# Side-chain swaps in an antibody Fv directed at a bacterial BRCT domain

The site on this BRCT domain-containing protein from Clostridium sardiniense posed a problem of mixed chemistry. Its helices and loops placed greasy side chains beside acidic and basic ones, so a binder had to cover nonpolar surface without stranding the neighbouring charges.

Target sequence: MENNICKNIFDGKVIVFTGTMRESISKMREIAVNYGAKTPKAVSTRTNLVVVGKNPGKKLTKARELRIDVISEDEFWEKLSL

Starting antibody Fv: VH: QVQLQQSGPELVRPGASVKMSCKASGYRLIVVLIHWVKQRPGQALEWIGMIIYFSGSTTLNQKFRGKATLNVDKSSNTAYMQLSSLTSEDSAVYYCARLLPKRGYWGQGTTLTVSS VL: DIQMTQSPASLSASVGETVTITCRASENIGDYLTWYQQKQGKSPQLLVYNAKNLAEGVPSRFSGSGSGTQFSLKINSLQPEDFGGYFCQHDKYFSWTFGGGTKLEVK

Structure prediction before any mutation:
């Protein structure tokens, strides 16, 4: 079986990025969209995942209030390395 | 694990172009982006640019604009780099690479010799 | 553009010695600094990521330190297999900048 790039990893997911990362958040969103995500700026009840860099602020607080899964910048890249 | 297999050595004349490949393989492969790096004998590593596999979007080091062109073939999981208008300054080993938080994946290198 | 200045360019040491290699960034890069080892004729091998974290399989005699603009790689009690090339790198996902390298040679 030939190994293929998995392009559906975030299909159906709503992902919010927040905080300071080693690259711009707009670039991080571009990657997530390429793999099926929607990437709104605000956290809502539709959000499935919040990816946090340094000093994430209010978006992290809201994610925790809504019991949304939270992962680090590095964990986001690790999901893309399976 | 992810493996990056690069195409074989090239011997070319000045003024020509060359196209080299970097094939990604591995169990449940997810390759987001591939970087390309130049290393002349005894010298430091030089970043050429990168390409995002899914979109084909590239970022090039300004030094290599007009020299290097990056492409990807998603159906074969293969990234390509073309170098144009070759001179002796282009003689080097060229690596493709992918960096993950805990692991770095580098191809074995492609040696390019530009000779009259 | 960010510049990475690595020193020393070459270093002679004996097995069992402790050595330190440094890397200076031209501006604050947080902890986004990577160290590699490169043996002659081989591809680079990842040693340290995010300035301080050892990569998988890297012996504990290696350690990385620093943040901002000043970074160090320390190798305690050198082993014969530690001689070779060392590079620092600023990894910004979509662009890379390398230091000039350090050749670590047996005295």
């Amino acid at each position: 079986m030939e190994n293929n790039i998995c392009k559906n990893i975030f299909d159906g997911k709503v992902i919010v990025f927040t905080g300071t990362m080693r690259e711009s958040i707009s670039k991080m969103r571009e990657i997530a969209v390429n793999y099926g995500a929607k990437t709104p700026k605000a956290v809502s009840t539709r959000t499935n995942l919040v990816v946090v860099g340094k000093n994430p602020g209010k978006k992290l607080t809201k994610a925790r209030e809504l019991r949304i899964d939270v992962i680090s910048e590095d964990e986001f890249w690790e999901k893309l390395s399976l | 694990q992810v493996q990056l297999q690069q195409s074989g050595p090239e011997l070319v004349r000045p003024g020509a172009s060359v196209k080299m490949s970097c094939k990604a393989s591995g169990y449940r492969l997810i390759v987001v982006l591939i970087h390309w790096v130049k290393q002349r004998p005894g010298q430091a590593l030089e970043w050429i640019g990168m390409i995002i596999y899914f979109s084909g979007s590239t970022t090039l080091n300004q030094k290599f604009r007009g020299k290097a062109t990056l492409n990807v073939d998603k159906s074969s999981n293969t990234a390509y780099m073309q170098l144009s208008s070759l001179t002796s300054e282009d003689s080097a080993v060229y690596y493709c690479a992918r960096l993950l938080p805990k692991r770095g994946y580098w191809g074995q290198g492609t040696t390019l010799t530009v000779s009259s | 553009d960010i510049q990475m200045t690595q020193s020393p360019a070459s270093l002679s040491a004996s097995v069992g010695e402790t050595v330190t290699i440094t890397c200076r960034a031209s501006e604050n890069i947080g902890d986004y600094l990577t160290w590699y080892q490169q043996k002659q004729g081989k591809s680079p091998q990842l040693l340290v990521y995010n300035a301080k974290n050892l990569a998988e399989g890297v012996p504990s005699r290696f350690s990385g330190s620093g943040s901002g603009t000043q970074f160090s790689l320390k190798i305690n009690s050198l082993q014969p297999e530690d001689f070779g090339g060392y590079f620092c790198q600023h990894d910004k996902y979509f662009s890379w900048t390398f230091g000039g390298g350090t050749k670590l040679e047996v005295k």

All structures were computed, and each swap's effect was inferred from those predictions rather than measured. Numbering runs sequentially along each chain. Binder residues are marked heavy or light, and unmarked residues belong to the target. Each variant was built on the best design so far, called the working design.

## 1. Heavy I30V + V31S

Against the starting design, heavy I30V + V31S likely tied on predicted binding. In CDR-H1, heavy Ile30 had packed against Cys6, Tyr35, Leu80 and Leu82, and heavy Val31 had made a backbone hydrogen bond to Tyr35. Neither smaller replacement kept a steady contact. New backbone hydrogen bonds from light Tyr93 and Phe94 to Glu23 may have compensated. The starting design was retained.

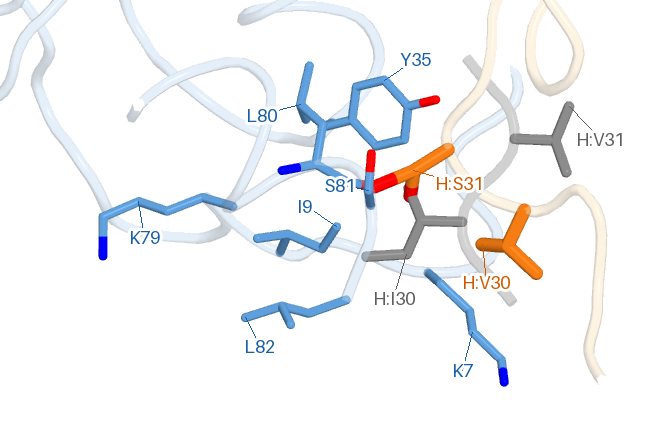
Heavy I30V + V31S near target Tyr35, Leu80 and Leu82, with old side chains gray, new ones orange and target residues blue. The close-ups each come from a single predicted structure, whose polar contacts are dashed; the discussion ignores those that don't recur across predictions.

## 2. Heavy L29I + I52Y + S55N

In silico, the affinity of heavy L29I + I52Y + S55N improved over the working design. In CDR-H2, heavy Ile52 had touched only Ile31, whereas tyrosine also reached Lys27 and hydrogen-bonded to Glu23. Heavy Asn55 turned serine's marginal contact with Glu30 into a hydrogen bond, and heavy Phe54 settled against Glu30 and Ile31. Heavy position 29 remained peripheral. Longer side chains with polar tips plausibly suited this charged helix, although no swap was isolated. All three were carried forward.

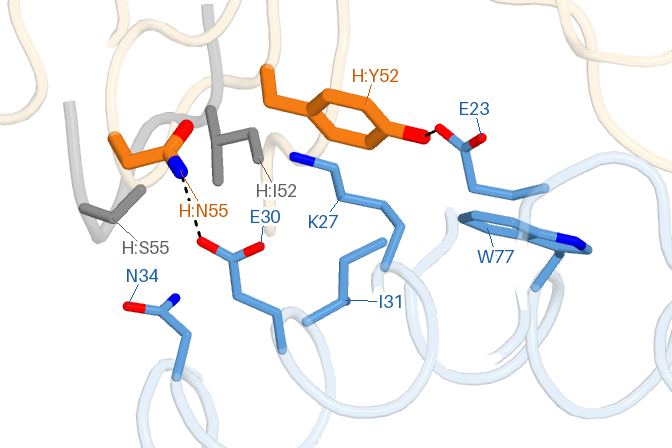
Heavy I52Y + S55N with target Glu23, Lys27, Glu30 and Ile31.

## 3. Heavy Y52W

With heavy Y52W, the binder was predicted to bind less avidly. Tryptophan kept Ile31 and reached Trp77, but gave up tyrosine's contacts with Glu23 and Lys27, while heavy Val32 lost Tyr35. The bulkier ring may have fitted this space poorly. Tyrosine stayed.

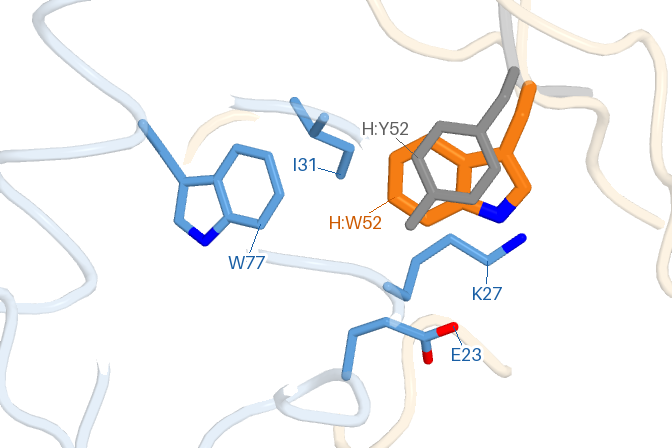
Heavy Y52W with target Glu23, Lys27, Ile31 and Trp77.

## 4. Heavy F54S + light F94G

For heavy F54S + light F94G, the direction of predicted binding was downward. Heavy Phe54 had covered Glu30, Ile31 and Asn34, but serine met only Asn34, with a hydrogen bond. In CDR-L3, glycine exchanged the packing of light Phe94 on Arg22 and Trp77 for a backbone hydrogen bond to Arg22. The new bonds apparently did not repay the removal of two rings, and the pair was dropped.

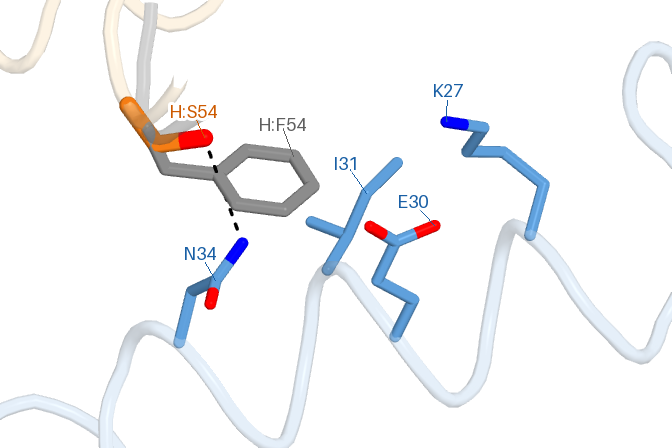
Heavy F54S with target Glu30, Ile31 and Asn34.

## 5. Heavy L33M + N55R

Heavy L33M + N55R likely lost to the working design on predicted binding. Arginine might have paired with Glu30, but it lay against Asn34 instead, and asparagine's hydrogen bond disappeared. Heavy position 33, in CDR-H1, merely traded a faint contact with Trp77 for one with Tyr35. The binder shifted and heavy Phe54 left Glu30 and Ile31, which may explain the decline. Neither swap was kept.

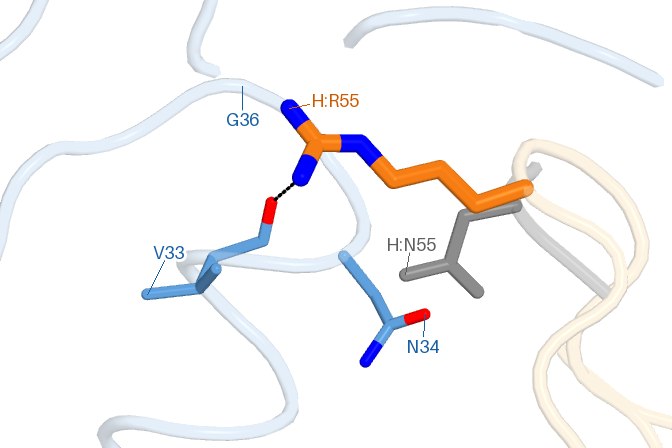
Heavy N55R near target Val33, Asn34 and Gly36, with the old binder laid onto the new pose.

## 6. Heavy V31I + F54V

The computed affinity of heavy V31I + F54V declined relative to the working design. Heavy Ile31 made a backbone hydrogen bond to Tyr35, which valine had by then only grazed, but heavy Val54 retained just Asn34 of the ring's partners. The pose moved, taking heavy Tyr52 from Glu23 and Lys27 to Asn34. Reduced coverage of the helix was a plausible cause, and the variant was set aside.

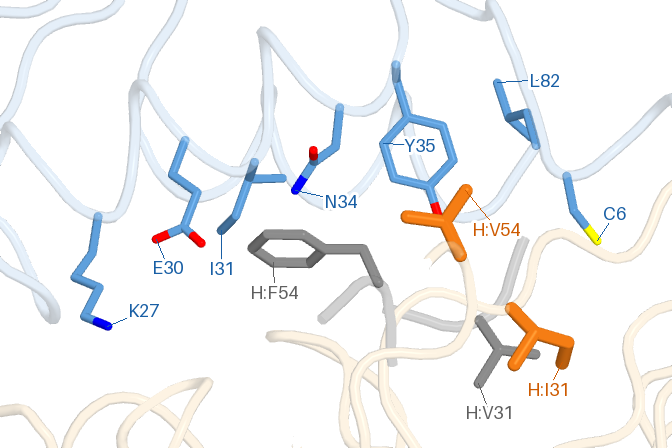
Heavy V31I + F54V with target Glu30, Ile31, Asn34 and Tyr35.

## 7. Heavy R28W + V31D + light D31H

With heavy R28W + V31D + light D31H, the binder was expected to bind far less avidly. No reliable pose emerged, so new contacts could not be assigned. Heavy Arg28 and Val31 had only brushed Cys6 and Tyr35, respectively, whereas light Asp31 in CDR-L1 had formed a salt bridge with Lys54. Removing that charge pair, or placing an acid near nonpolar surface, could have contributed. All three swaps were discarded.

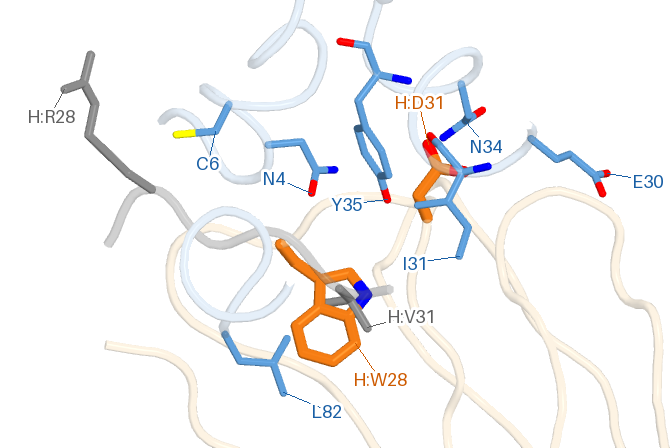
Heavy R28W + V31D near target Cys6 and Tyr35, with the variant laid onto the earlier design's pose.

## 8. Heavy V32S + F54Y + light N50K

Heavy V32S + F54Y + light N50K sent predicted binding sharply downward, again without a dependable pose. Heavy Val32 had rested on Tyr35 and Leu80, a greasy setting for serine. Light Asn50 in CDR-L2 had hydrogen-bonded to both Arg22 and Asp74, and lysine there might have repelled the arginine. The hydroxyl added to heavy Phe54 could not be judged separately. The working design stood.

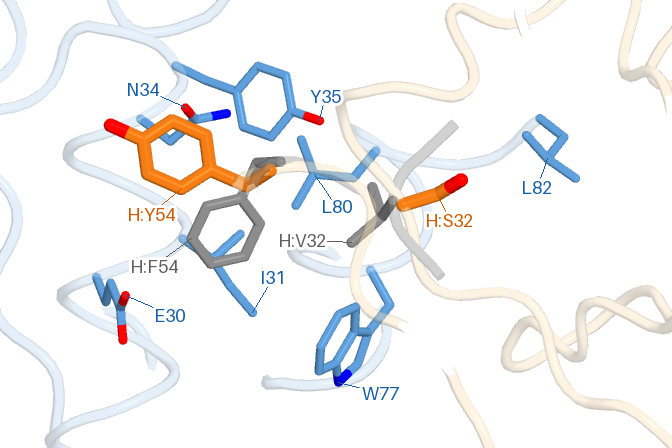
Heavy V32S + F54Y near target Ile31, Tyr35 and Leu80, with the variant laid onto the earlier design's pose.

## 9. Heavy F54V

Against the working design, heavy F54V alone likely lost on modelled binding. Valine touched Asn34 and Tyr35 but not Glu30 or Ile31, and heavy Tyr52 again lost Glu23 and Lys27. Extra packing by CDR-L3 did not make up the difference. This isolated swap suggested that hydrophobicity was insufficient here without the ring's reach. Phenylalanine was retained.

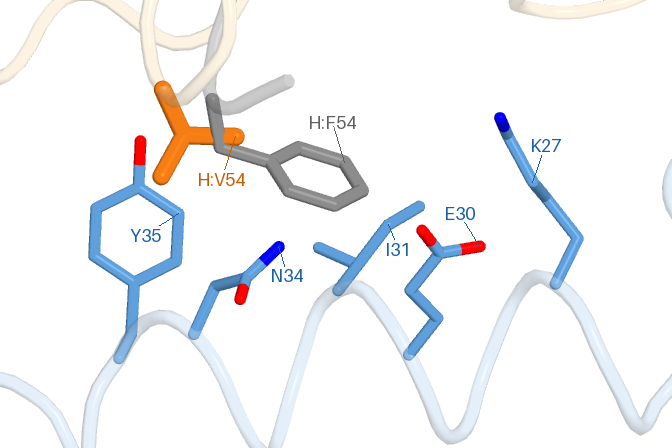
Heavy F54V with target Glu30, Ile31, Asn34 and Tyr35.

## 10. Light Y32W

In silico, light Y32W improved affinity over the working design. This CDR-L1 tyrosine had been packing only against Arg22, whereas tryptophan spanned Thr20, Met21, Arg22 and Lys54. Its broad indole probably suited the long carbon chains of these loop residues. Backbone hydrogen bonds also appeared from heavy Ile30 to Leu82 and from light Phe94 to Arg22. The swap joined the working design.

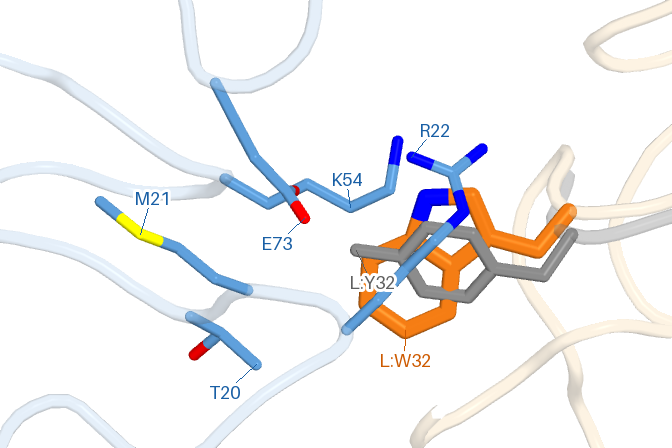
Light Y32W with target Thr20, Met21, Arg22 and Lys54.

## 11. Heavy I29F + I30N

With heavy I29F + I30N, the binder may well have bound more avidly, according to the prediction. Heavy position 29 exchanged a backbone hydrogen bond to Asn3 for packing on Ser81 and Leu82 at the target's C-terminus. Heavy Asn30 kept isoleucine's contacts with Ile9 and Tyr35, lost Cys6, and hydrogen-bonded to Tyr35 and the Leu80 backbone. Its own backbone bond moved from Leu82 to Ser81, which also gained a bond from heavy Arg98. Ring and amide seemed to satisfy both the greasy and polar groups of this tail. Both were carried forward, their separate contributions unknown.

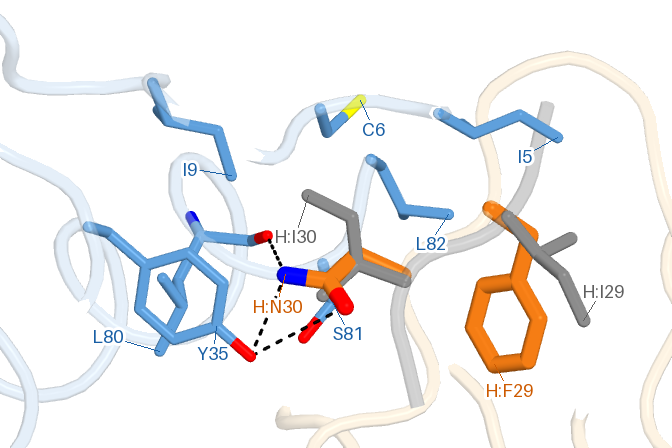
Heavy I29F + I30N with target Ile9, Tyr35, Leu80, Ser81 and Leu82.

## 12. Heavy R28N + L100A

For heavy R28N + L100A, predicted binding moved steeply downward. Heavy Asn28 packed on Ile5, where arginine had made only glancing contacts. In CDR-H3, heavy Leu100 had lain against Trp77, Ser81 and Leu82, but alanine scarcely reached Ser81. Heavy Phe29 also lost Leu82, and heavy Asn30 lost Ser81. The leucine may have held the tail in place, though it was not tested alone. The pair was rejected.

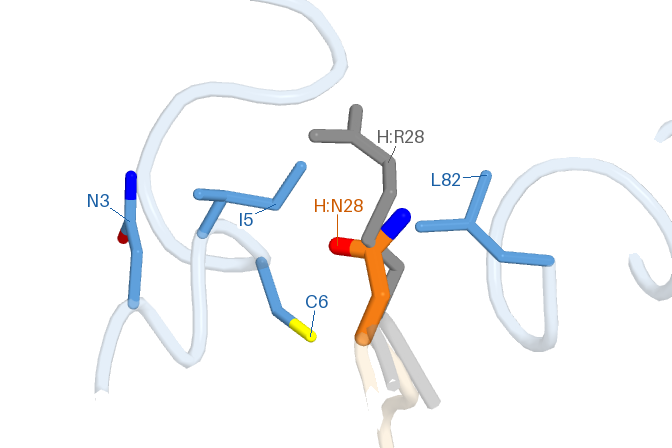
Heavy R28N with target Asn3, Ile5, Cys6 and Leu82.

## 13. Heavy L99G

Heavy L99G likely lost to the working design on computed binding. Neither residue touched the target steadily, so direct contacts did not explain the result. Glycine may have loosened CDR-H3: heavy Pro101 gained Arg22 and Trp77, while heavy Phe29, Asn30 and Leu100 each lost a contact with the tail. Leucine stayed.

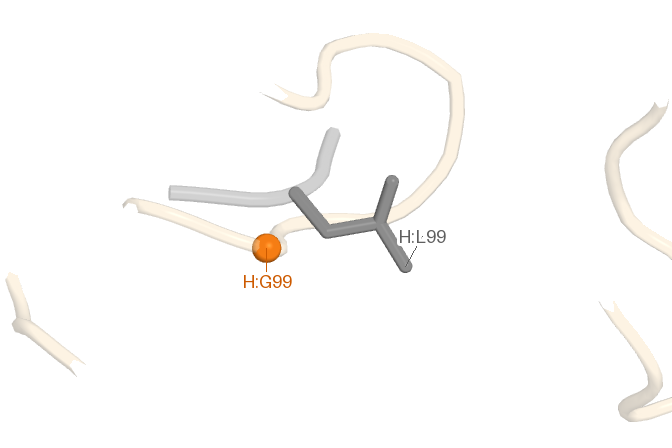
Heavy L99G, with no target residue close enough to be drawn.

## 14. Heavy F54P

The modelled affinity of heavy F54P fell far below that of the working design. Like valine, proline met Asn34 and Tyr35 while abandoning Glu30 and Ile31. Heavy Tyr52 lost its bond to Glu23, and CDR-H1 lost contacts with Tyr35 and Leu82. Proline's constrained backbone may have compounded the loss of the aromatic ring. It was not adopted.

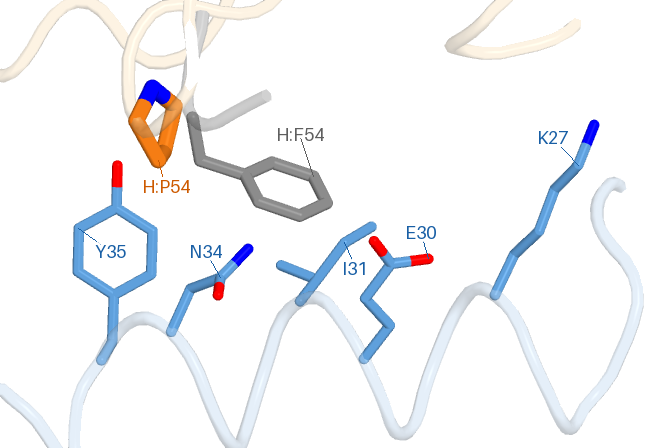
Heavy F54P with target Glu30, Ile31, Asn34 and Tyr35.

## 15. Heavy Y52L

With heavy Y52L, the binder was predicted to bind much as before. Leucine kept Ile31 but not Glu23 or Lys27, and CDR-H2 lost further contacts with Lys27 and Glu30. Light Asp91 gained a backbone hydrogen bond to Arg22, and light Tyr93 packed on Glu23 and Met28, perhaps compensating. Tyrosine's hydrogen bond therefore appeared dispensable, although the tie left the working design unchanged.

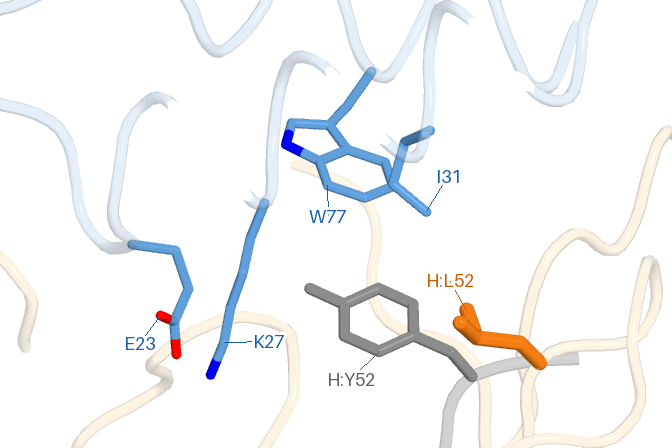
Heavy Y52L with target Glu23, Lys27, Ile31 and Trp77.

## The final design and the target's preferences

The best design was variant 11, which differed from the start by heavy L29F + I30N + I52Y + S55N and light Y32W. Its predicted binding was far better than the start's, with moderate confidence in the modelled interface.

Final sequence: VH: QVQLQQSGPELVRPGASVKMSCKASGYRFNVVLIHWVKQRPGQALEWIGMIYYFNGSTTLNQKFRGKATLNVDKSSNTAYMQLSSLTSEDSAVYYCARLLPKRGYWGQGTTLTVSS VL: DIQMTQSPASLSASVGETVTITCRASENIGDWLTWYQQKQGKSPQLLVYNAKNLAEGVPSRFSGSGSGTQFSLKINSLQPEDFGGYFCQHDKYFSWTFGGGTKLEVK

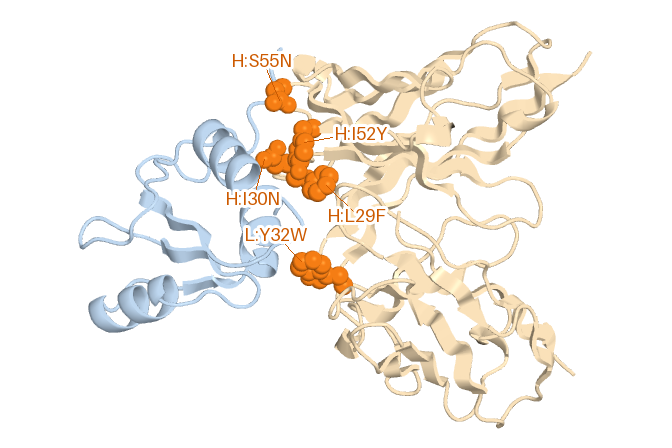
The whole final complex, with the target pale blue, the binder pale orange and side chains that differ from the start as orange spheres.

The predictions favored coverage of three patches. On the helix bearing Glu30, Ile31 and Asn34, they preferred phenylalanine at heavy 54, supported by tyrosine or leucine at heavy 52 and a hydrogen-bonding asparagine at heavy 55. Around Tyr35 and the C-terminal tail, they favored an aromatic ring at heavy 29 paired with an amide at heavy 30, alongside nonpolar heavy Val32 and Leu100. At the loops bearing Arg22 and Lys54, they preferred tryptophan at light 32, with light Asp31 and Asp91 supplying salt bridges and light Asn50 linking Arg22 to Asp74.

The clearest swaps to avoid were valine or proline at heavy 54, tryptophan at heavy 52 and glycine at heavy 99. Combinations that shortened heavy Leu100 or replaced light Asp31 or Asn50 also fared much worse in prediction, although those swaps were never isolated.